The surface this binder covers is made of one helix of the target, the start of another, and the loop leading into each. It mixes exposed nonpolar side chains with polar and charged ones. The target is a response regulator receiver domain-containing protein from Pseudomonadota, and the binder is a 66-residue minibinder.

Target sequence: MLRVLLVEDEPDVALVAATVLEDAGYHVTVASDGHEGLEIALQEQPELVVTDFMMPRLDGLEMIERLRLAGFERPIILATAIPEDHLPHHPAYDAYLAKPYGTRELLALVEAFRTQLGF

Starting binder sequence: MSEPSRRALAGLKEIIREAKASPMTEAREAALVEQGRVMLQIIDNLTDGQRQRVLERLHAQLAALR

Here is the predicted structure of the unmutated complex.
Amino acid sequence: MLRVLLVEDEPDVALVAATVLEDAGYHVTVASDGHEGLEIALQEQPELVVTDFMMPRLDGLEMIERLRLAGFERPIILATAIPEDHLPHHPAYDAYLAKPYGTRELLALVEAFRTQLGF
Amino acid sequence: MSEPSRRALAGLKEIIREAKASPMTEAREAALVEQGRVMLQIIDNLTDGQRQRVLERLHAQLAALR
Repeated sequence: MLRVLLVEDEPDVALVAATVLEDAGYHVTVASDGHEGLEIALQEQPELVVTDFMMPRLDGLEMIERLRLAGFERPIILATAIPEDHLPHHPAYDAYLAKPYGTRELLALVEAFRTQLGF
Repeated sequence: MSEPSRRALAGLKEIIREAKASPMTEAREAALVEQGRVMLQIIDNLTDGQRQRVLERLHAQLAALR
């Protein structure tokens, strides 16, 4: 069972996304901010991370940078309303998910990584 | 995501926020769960089973506030 860390500070979004992913057969851990996301990713080593960008104090890009510096090499999906060509030059995430996304778009992207990872 | 779905998702956010604003009682919990049921009917691309599972998780979160 592929383990997904969902880093999402909006509880409604987290509630719906985690439910849909778990129904599809993924194990989901939810972190409500970037510091919690960083801690859980390093401790539990999930196979995939889905993270918001716009979070107070530790944003998603900064969290990803710290993860990579600490040796975390697993795939990371960045979800944001900011157009990808407007993001800071930041090579550390593996896929982009434009907000607002539907549950179908989320599942399709996560499924692509599941297949790539051999699960 | 459709505009009605975005508003319904925002409705869920408001339910969670309101739940934390006052002491939880059995009557408040039931009222908020019913509001959540209405919002979940509006959100696109969920099966009836998924709506029920989201509602069960919401209910558990509200019950934990008692």

Every structure and outcome here comes from computational prediction, not from an experiment. Each step makes one substitution in the binder and ranks it against the parent sequence, the best design so far.

## Step 1: Q50E

Is Q50E predicted to make a stronger binder, a weaker binder, or no change?

Result: A stronger binder, as modelled. The starting design cannot be placed reliably on the target. With the substitution, E50 in binder helix 3 lies against target V20 and D23 and forms a salt bridge with target R104. That attraction probably outweighs repulsion from the nearby D23. Q50E is carried forward.

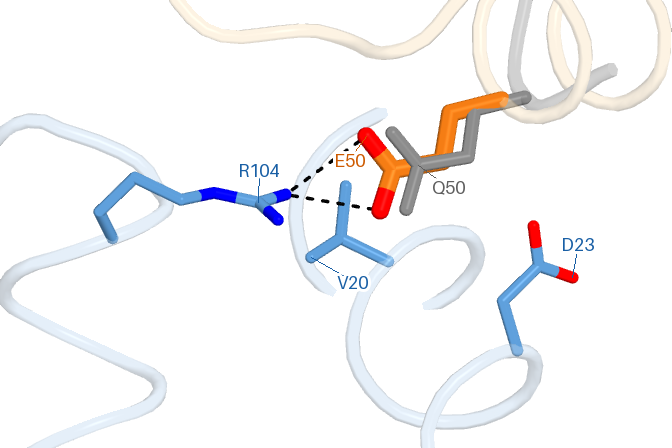
Q50E with target V20, D23 and R104; the old side chain is gray, the new one orange and the target residues blue. Each close-up shows one of several predicted models, with close polar atoms joined by dashes; the description keeps to bonds found in a majority of the models.

## Step 2: N45D

Does N45D favour predicted binding or disfavour it?

Result: Favours it, by a large computed margin. In the binder loop, N45 makes backbone hydrogen bonds to target T103 and R104. D45 gives up R104, keeps the bond to T103, and adds hydrogen bonds to that threonine's backbone and side chain. T103 begins a helix, where exposed backbone NH groups likely welcome a carboxylate. N45D joins the parent sequence.

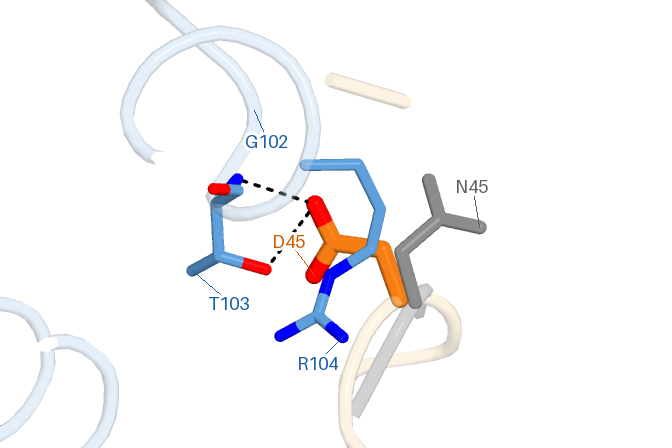
N45D with target G102, T103 and R104.

## Step 3: L46F

Gain, loss or no change from L46F?

Result: A large predicted loss. Binder loop residue L46 rests on target T103, whereas the phenylalanine variant has no dependable placement. The rigid ring may be too bulky here. L46 stays.

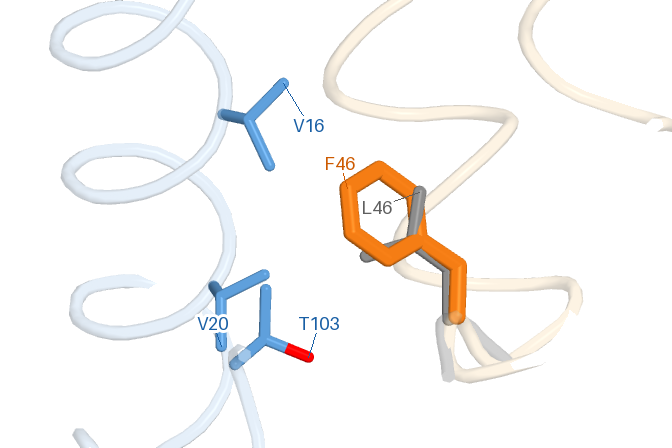
L46F laid onto the parent's pose, with target V16, V20 and T103.

## Step 4: K13L

Where does K13L belong in the predictions: stronger, weaker or unchanged?

Result: Much weaker, as modelled. K13 in binder helix 1 forms a salt bridge with target E10 and touches D12. Leucine touches target P11 and D12, and binder R57 gains contact with target L15, but the bridge is gone. A positive charge seems to suit this acidic patch, and K13 is kept.

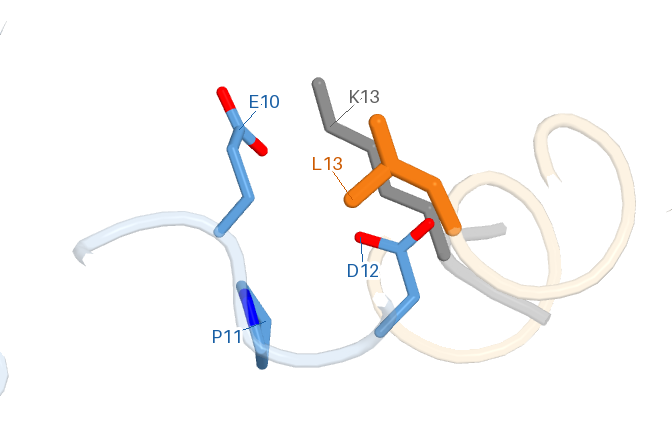
K13L with target E10, P11 and D12.

## Step 5: D45L

Is D45L expected to help binding or hinder it?

Result: It is expected to hinder it greatly. Leucine's side chain cannot make the hydrogen bonds that binder D45 forms with target T103, which may be why the binder's position becomes uncertain. D45 stays.

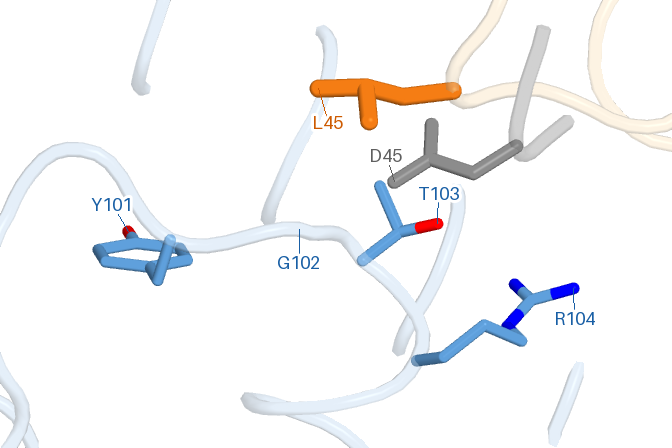
D45L with target Y101, G102, T103 and R104.

## Step 6: L9D

Does L9D bring a gain, a loss or no change?

Result: A large computed loss. L9 in binder helix 1 sits against target D12, and the variant finds no reliable binding mode. Aspartate presumably removes that packing and sets one negative charge beside another. L9 is retained.

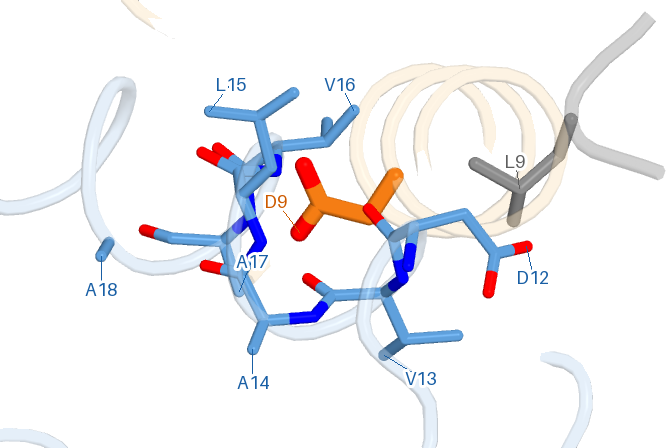
L9D laid onto the parent's pose, with target residues D12 through A18.

## Step 7: V54S

Stronger, weaker or unchanged: how is V54S predicted to bind?

Result: Far weaker in the prediction. V54 in binder helix 3 nestles among target L15, V16 and T19. Serine keeps only T19, to which it hydrogen bonds, while the packing of binder R57 shifts from target T19 to L15. The new bond apparently cannot repay the lost nonpolar contact. V54 stays.

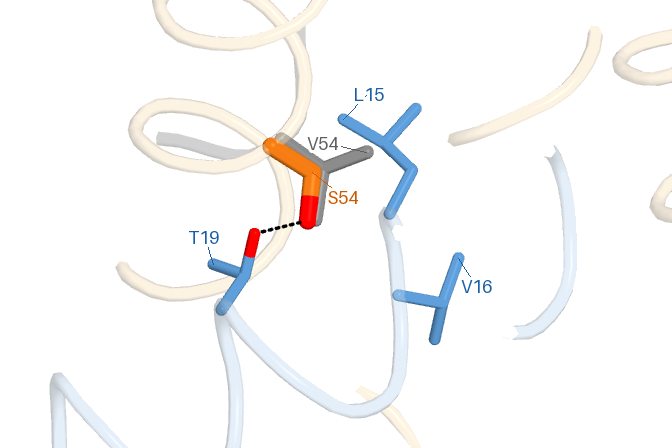
V54S with target L15, V16 and T19.

## Step 8: I16V

Does modelled binding benefit or suffer from I16V?

Result: Modelled binding suffers greatly. I16 in binder helix 1 covers target P11 and D12, but valine only grazes P11. Target L15 also loses binder L58 and gains R57. Valine is just one carbon smaller, so reach seems to matter. I16 is kept.

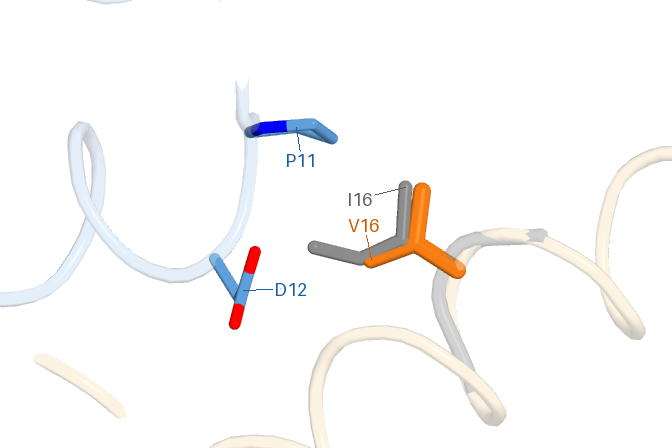
I16V with target P11 and D12.

## Step 9: V54Q

Is V54Q a gain, a loss or neither?

Result: A large predicted loss. Valine's fit against target L15, V16 and T19 gives way to a complex with no trustworthy arrangement. Together with serine, glutamine suggests that polar side chains, short or long, suit this patch poorly. V54 remains.

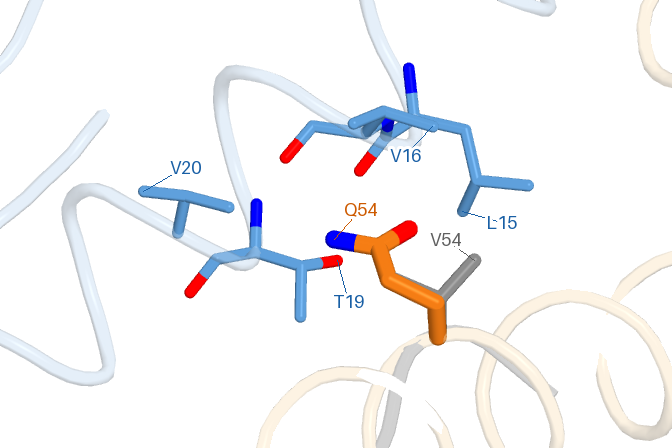
V54Q laid onto the parent's pose, with target L15, V16, T19 and V20.

## Step 10: K13Y

Does K13Y make predicted binding stronger, weaker or no different?

Result: Much weaker, as computed. Tyrosine lies along target D12, V13 and V16 but lacks lysine's salt bridge to E10. Binder R57 gains target L15, while binder R6, L9 and D45 lose their packing against target P100, D12 and T103, respectively. As with leucine, the missing charge may be responsible, and the ring may also disturb its neighbours. K13 stays.

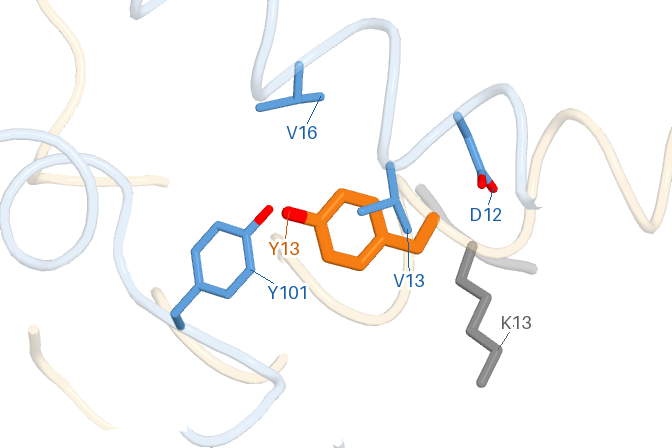
K13Y with target D12, V13, V16 and Y101, the parent laid onto the new pose.

## Step 11: R57H

Does R57H favour or disfavour computed binding?

Result: Strongly disfavours it, by prediction. R57 in binder helix 3 touches and hydrogen bonds to target T19, and forms a salt bridge with target E22. Histidine preserves only the T19 contacts. Shorter and mostly neutral, it probably fares worse for losing E22. R57 is kept.

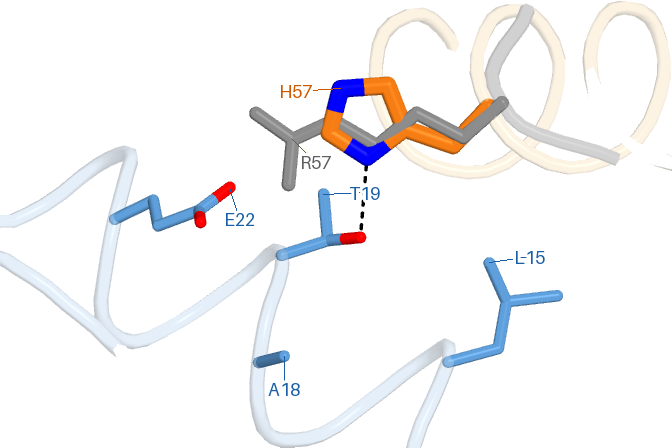
R57H with target L15, A18, T19 and E22.

## Step 12: R6Q

Gain, loss or no change from R6Q?

Result: A predicted gain. At this position in binder helix 1, arginine and glutamine both rest against target P100, so the contacts do not explain the difference. R6Q is carried forward alongside N45D/Q50E.

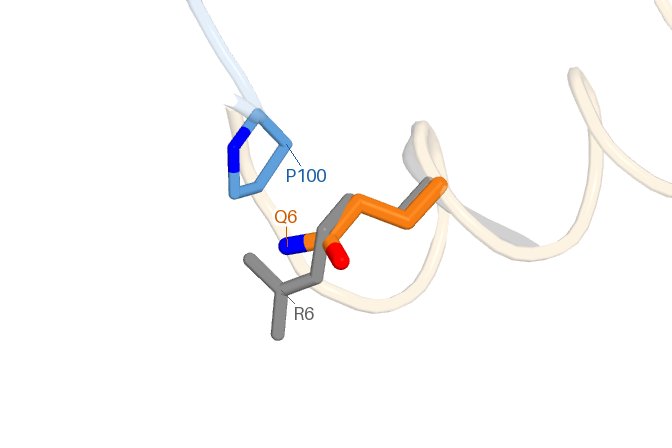
R6Q with target P100.

## Step 13: I43M

Which prediction fits I43M: stronger binder, weaker binder or no change?

Result: A stronger predicted binder. Binder loop residue I43 makes no consistent contact with the target, whereas methionine reaches target V16. Its longer, flexible side chain plausibly covers more of the nonpolar patch. Binder M1 also gains contact with target P100 and Y101, which may contribute. I43M joins the parent sequence.

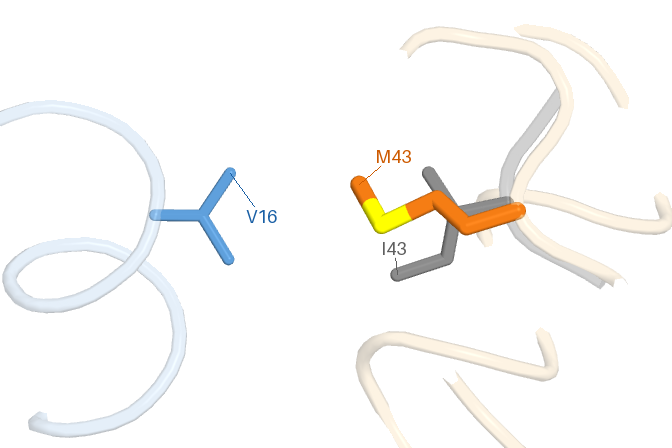
I43M with target V16.

## Step 14: D45H

Does D45H work for predicted binding or against it?

Result: Heavily against it, as modelled. Binder D45 touches target G102 and hydrogen bonds to T103; histidine merely leans on T103. Binder M1 loses target P100, and binder M43 loses target V16. As with D45L, the likely lesson is that bulk cannot replace these hydrogen bonds. D45 stays.

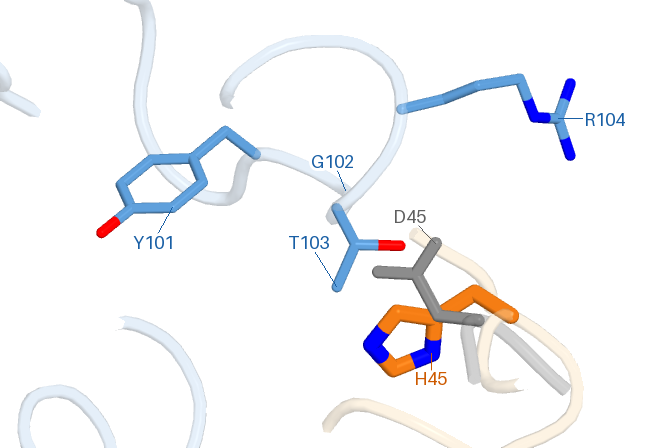
D45H with target Y101, G102, T103 and R104.

## Step 15: L58P

What comes of L58P: gain, loss or no change?

Result: A large computed loss. Binder L58 contacts target L15, and with proline the binder no longer docks convincingly. Proline lacks a backbone NH and may distort binder helix 3 as well as removing the leucine contact. L58 is retained.

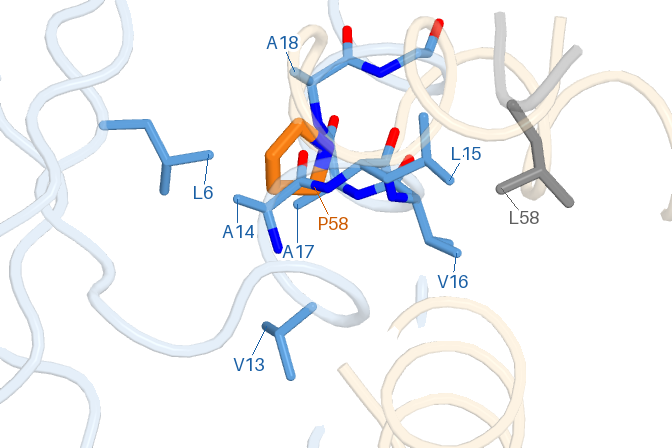
L58P laid onto the parent's pose, with target L15 and neighbours including V16, A18 and T19.

## Step 16: R57D

Is R57D modelled as a stronger binder, a weaker one or the same?

Result: A far weaker one, by prediction. Binder R57 engages target T19 and E22. The variant adopts a different pose, with D57 touching target A81 and forming a salt bridge with K99. Aspartate would be repelled by target E22, which may help explain the move; a salt bridge elsewhere need not mean a better design. R57 stays.

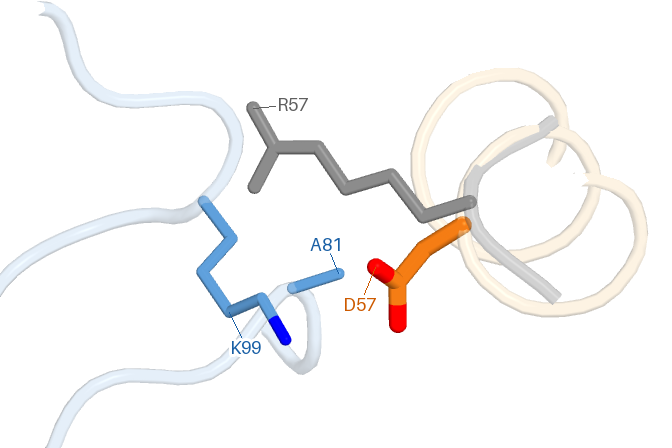
R57D with target A81 and K99, the parent laid onto the new pose.

## Step 17: L46D

Is L46D predicted to favour binding or disfavour it?

Result: It is predicted to disfavour it strongly. In the current parent sequence, L46 only brushes target V16, V20 and T103, yet aspartate leaves the binder's placement unresolved. Such light contacts explain little. Since phenylalanine also fares badly, leucine's shape may support the binder's own loop. L46 is kept.

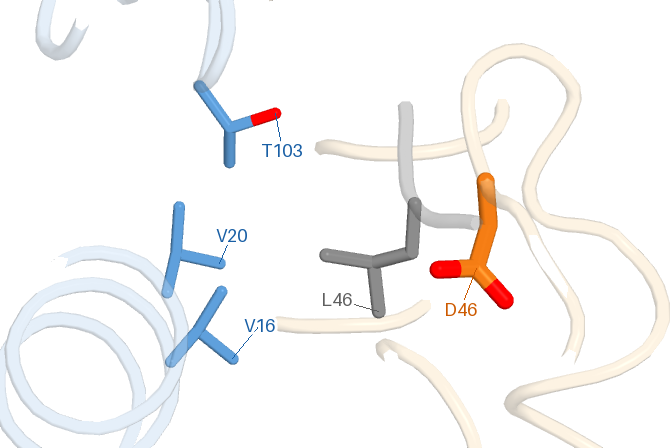
L46D laid onto the parent's pose, with target V16, V20 and T103.

## Step 18: E50Q

Does E50Q give a gain, a loss or no change?

Result: A predicted loss. Restoring the starting glutamine removes the salt bridge to target R104 and leaves only glancing contact with target T19, V20 and D23. This supports the inference that the bridge is worth the like charge near D23. E50 stays.

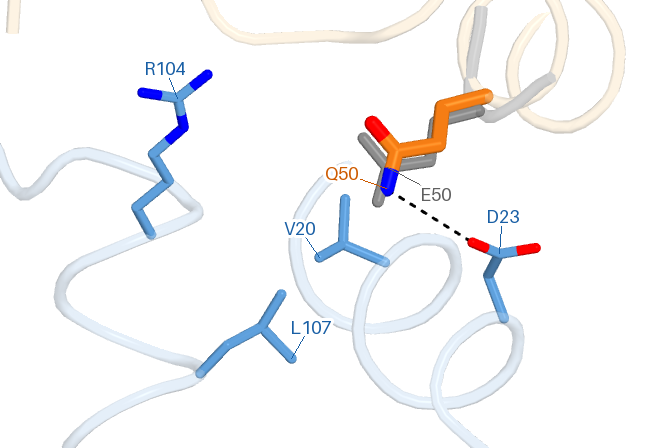
E50Q with target V20, D23, R104 and L107.

## The resulting design

The best design of the series carries R6Q/I43M/N45D/Q50E. It ranks far above the start, and its interface is predicted with confidence.

Final binder sequence: MSEPSQRALAGLKEIIREAKASPMTEAREAALVEQGRVMLQIMDDLTDGERQRVLERLHAQLAALR

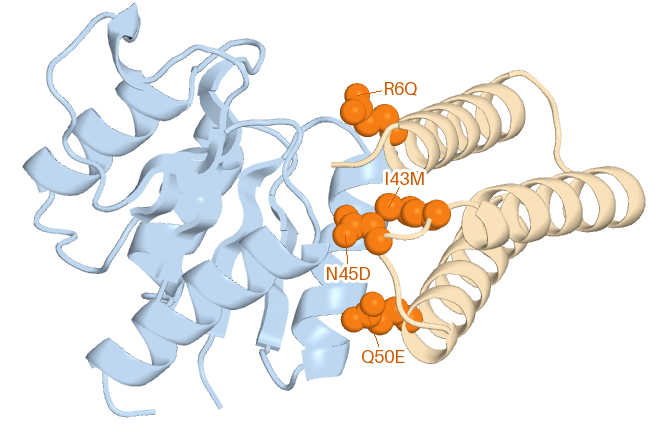
The whole final complex, with the target pale blue, the binder pale orange and the side chains that differ from the start as orange spheres.

## What does this target want from a binder?

The predictions favour nonpolar side chains over target L15 and V16, supplied by binder V54, L58, M43 and L9. Binder I16 extends the packing to target P11 and D12. At the target's loop, binder M1 and Q6 meet P100, with glutamine preferred to arginine for no clear reason.

Around this centre, they favour matched polar groups. Binder D45 hydrogen bonds to target T103, binder E50 pairs with target R104, and binder R57 pairs with target E22. Binder R53 pairs with target D23, though no substitution tests it. Lysine is the best residue tried at binder position 13, even though its bridge to target E10 is absent from the final model.

In the binder, the predictions argue against polar residues at 54, aspartate at 9 or 57, a shorter side chain at 16, proline at 58, and giving up the charges at 13, 45, 50 or 57. They also favour keeping L46 over phenylalanine or aspartate, however lightly it touches the target.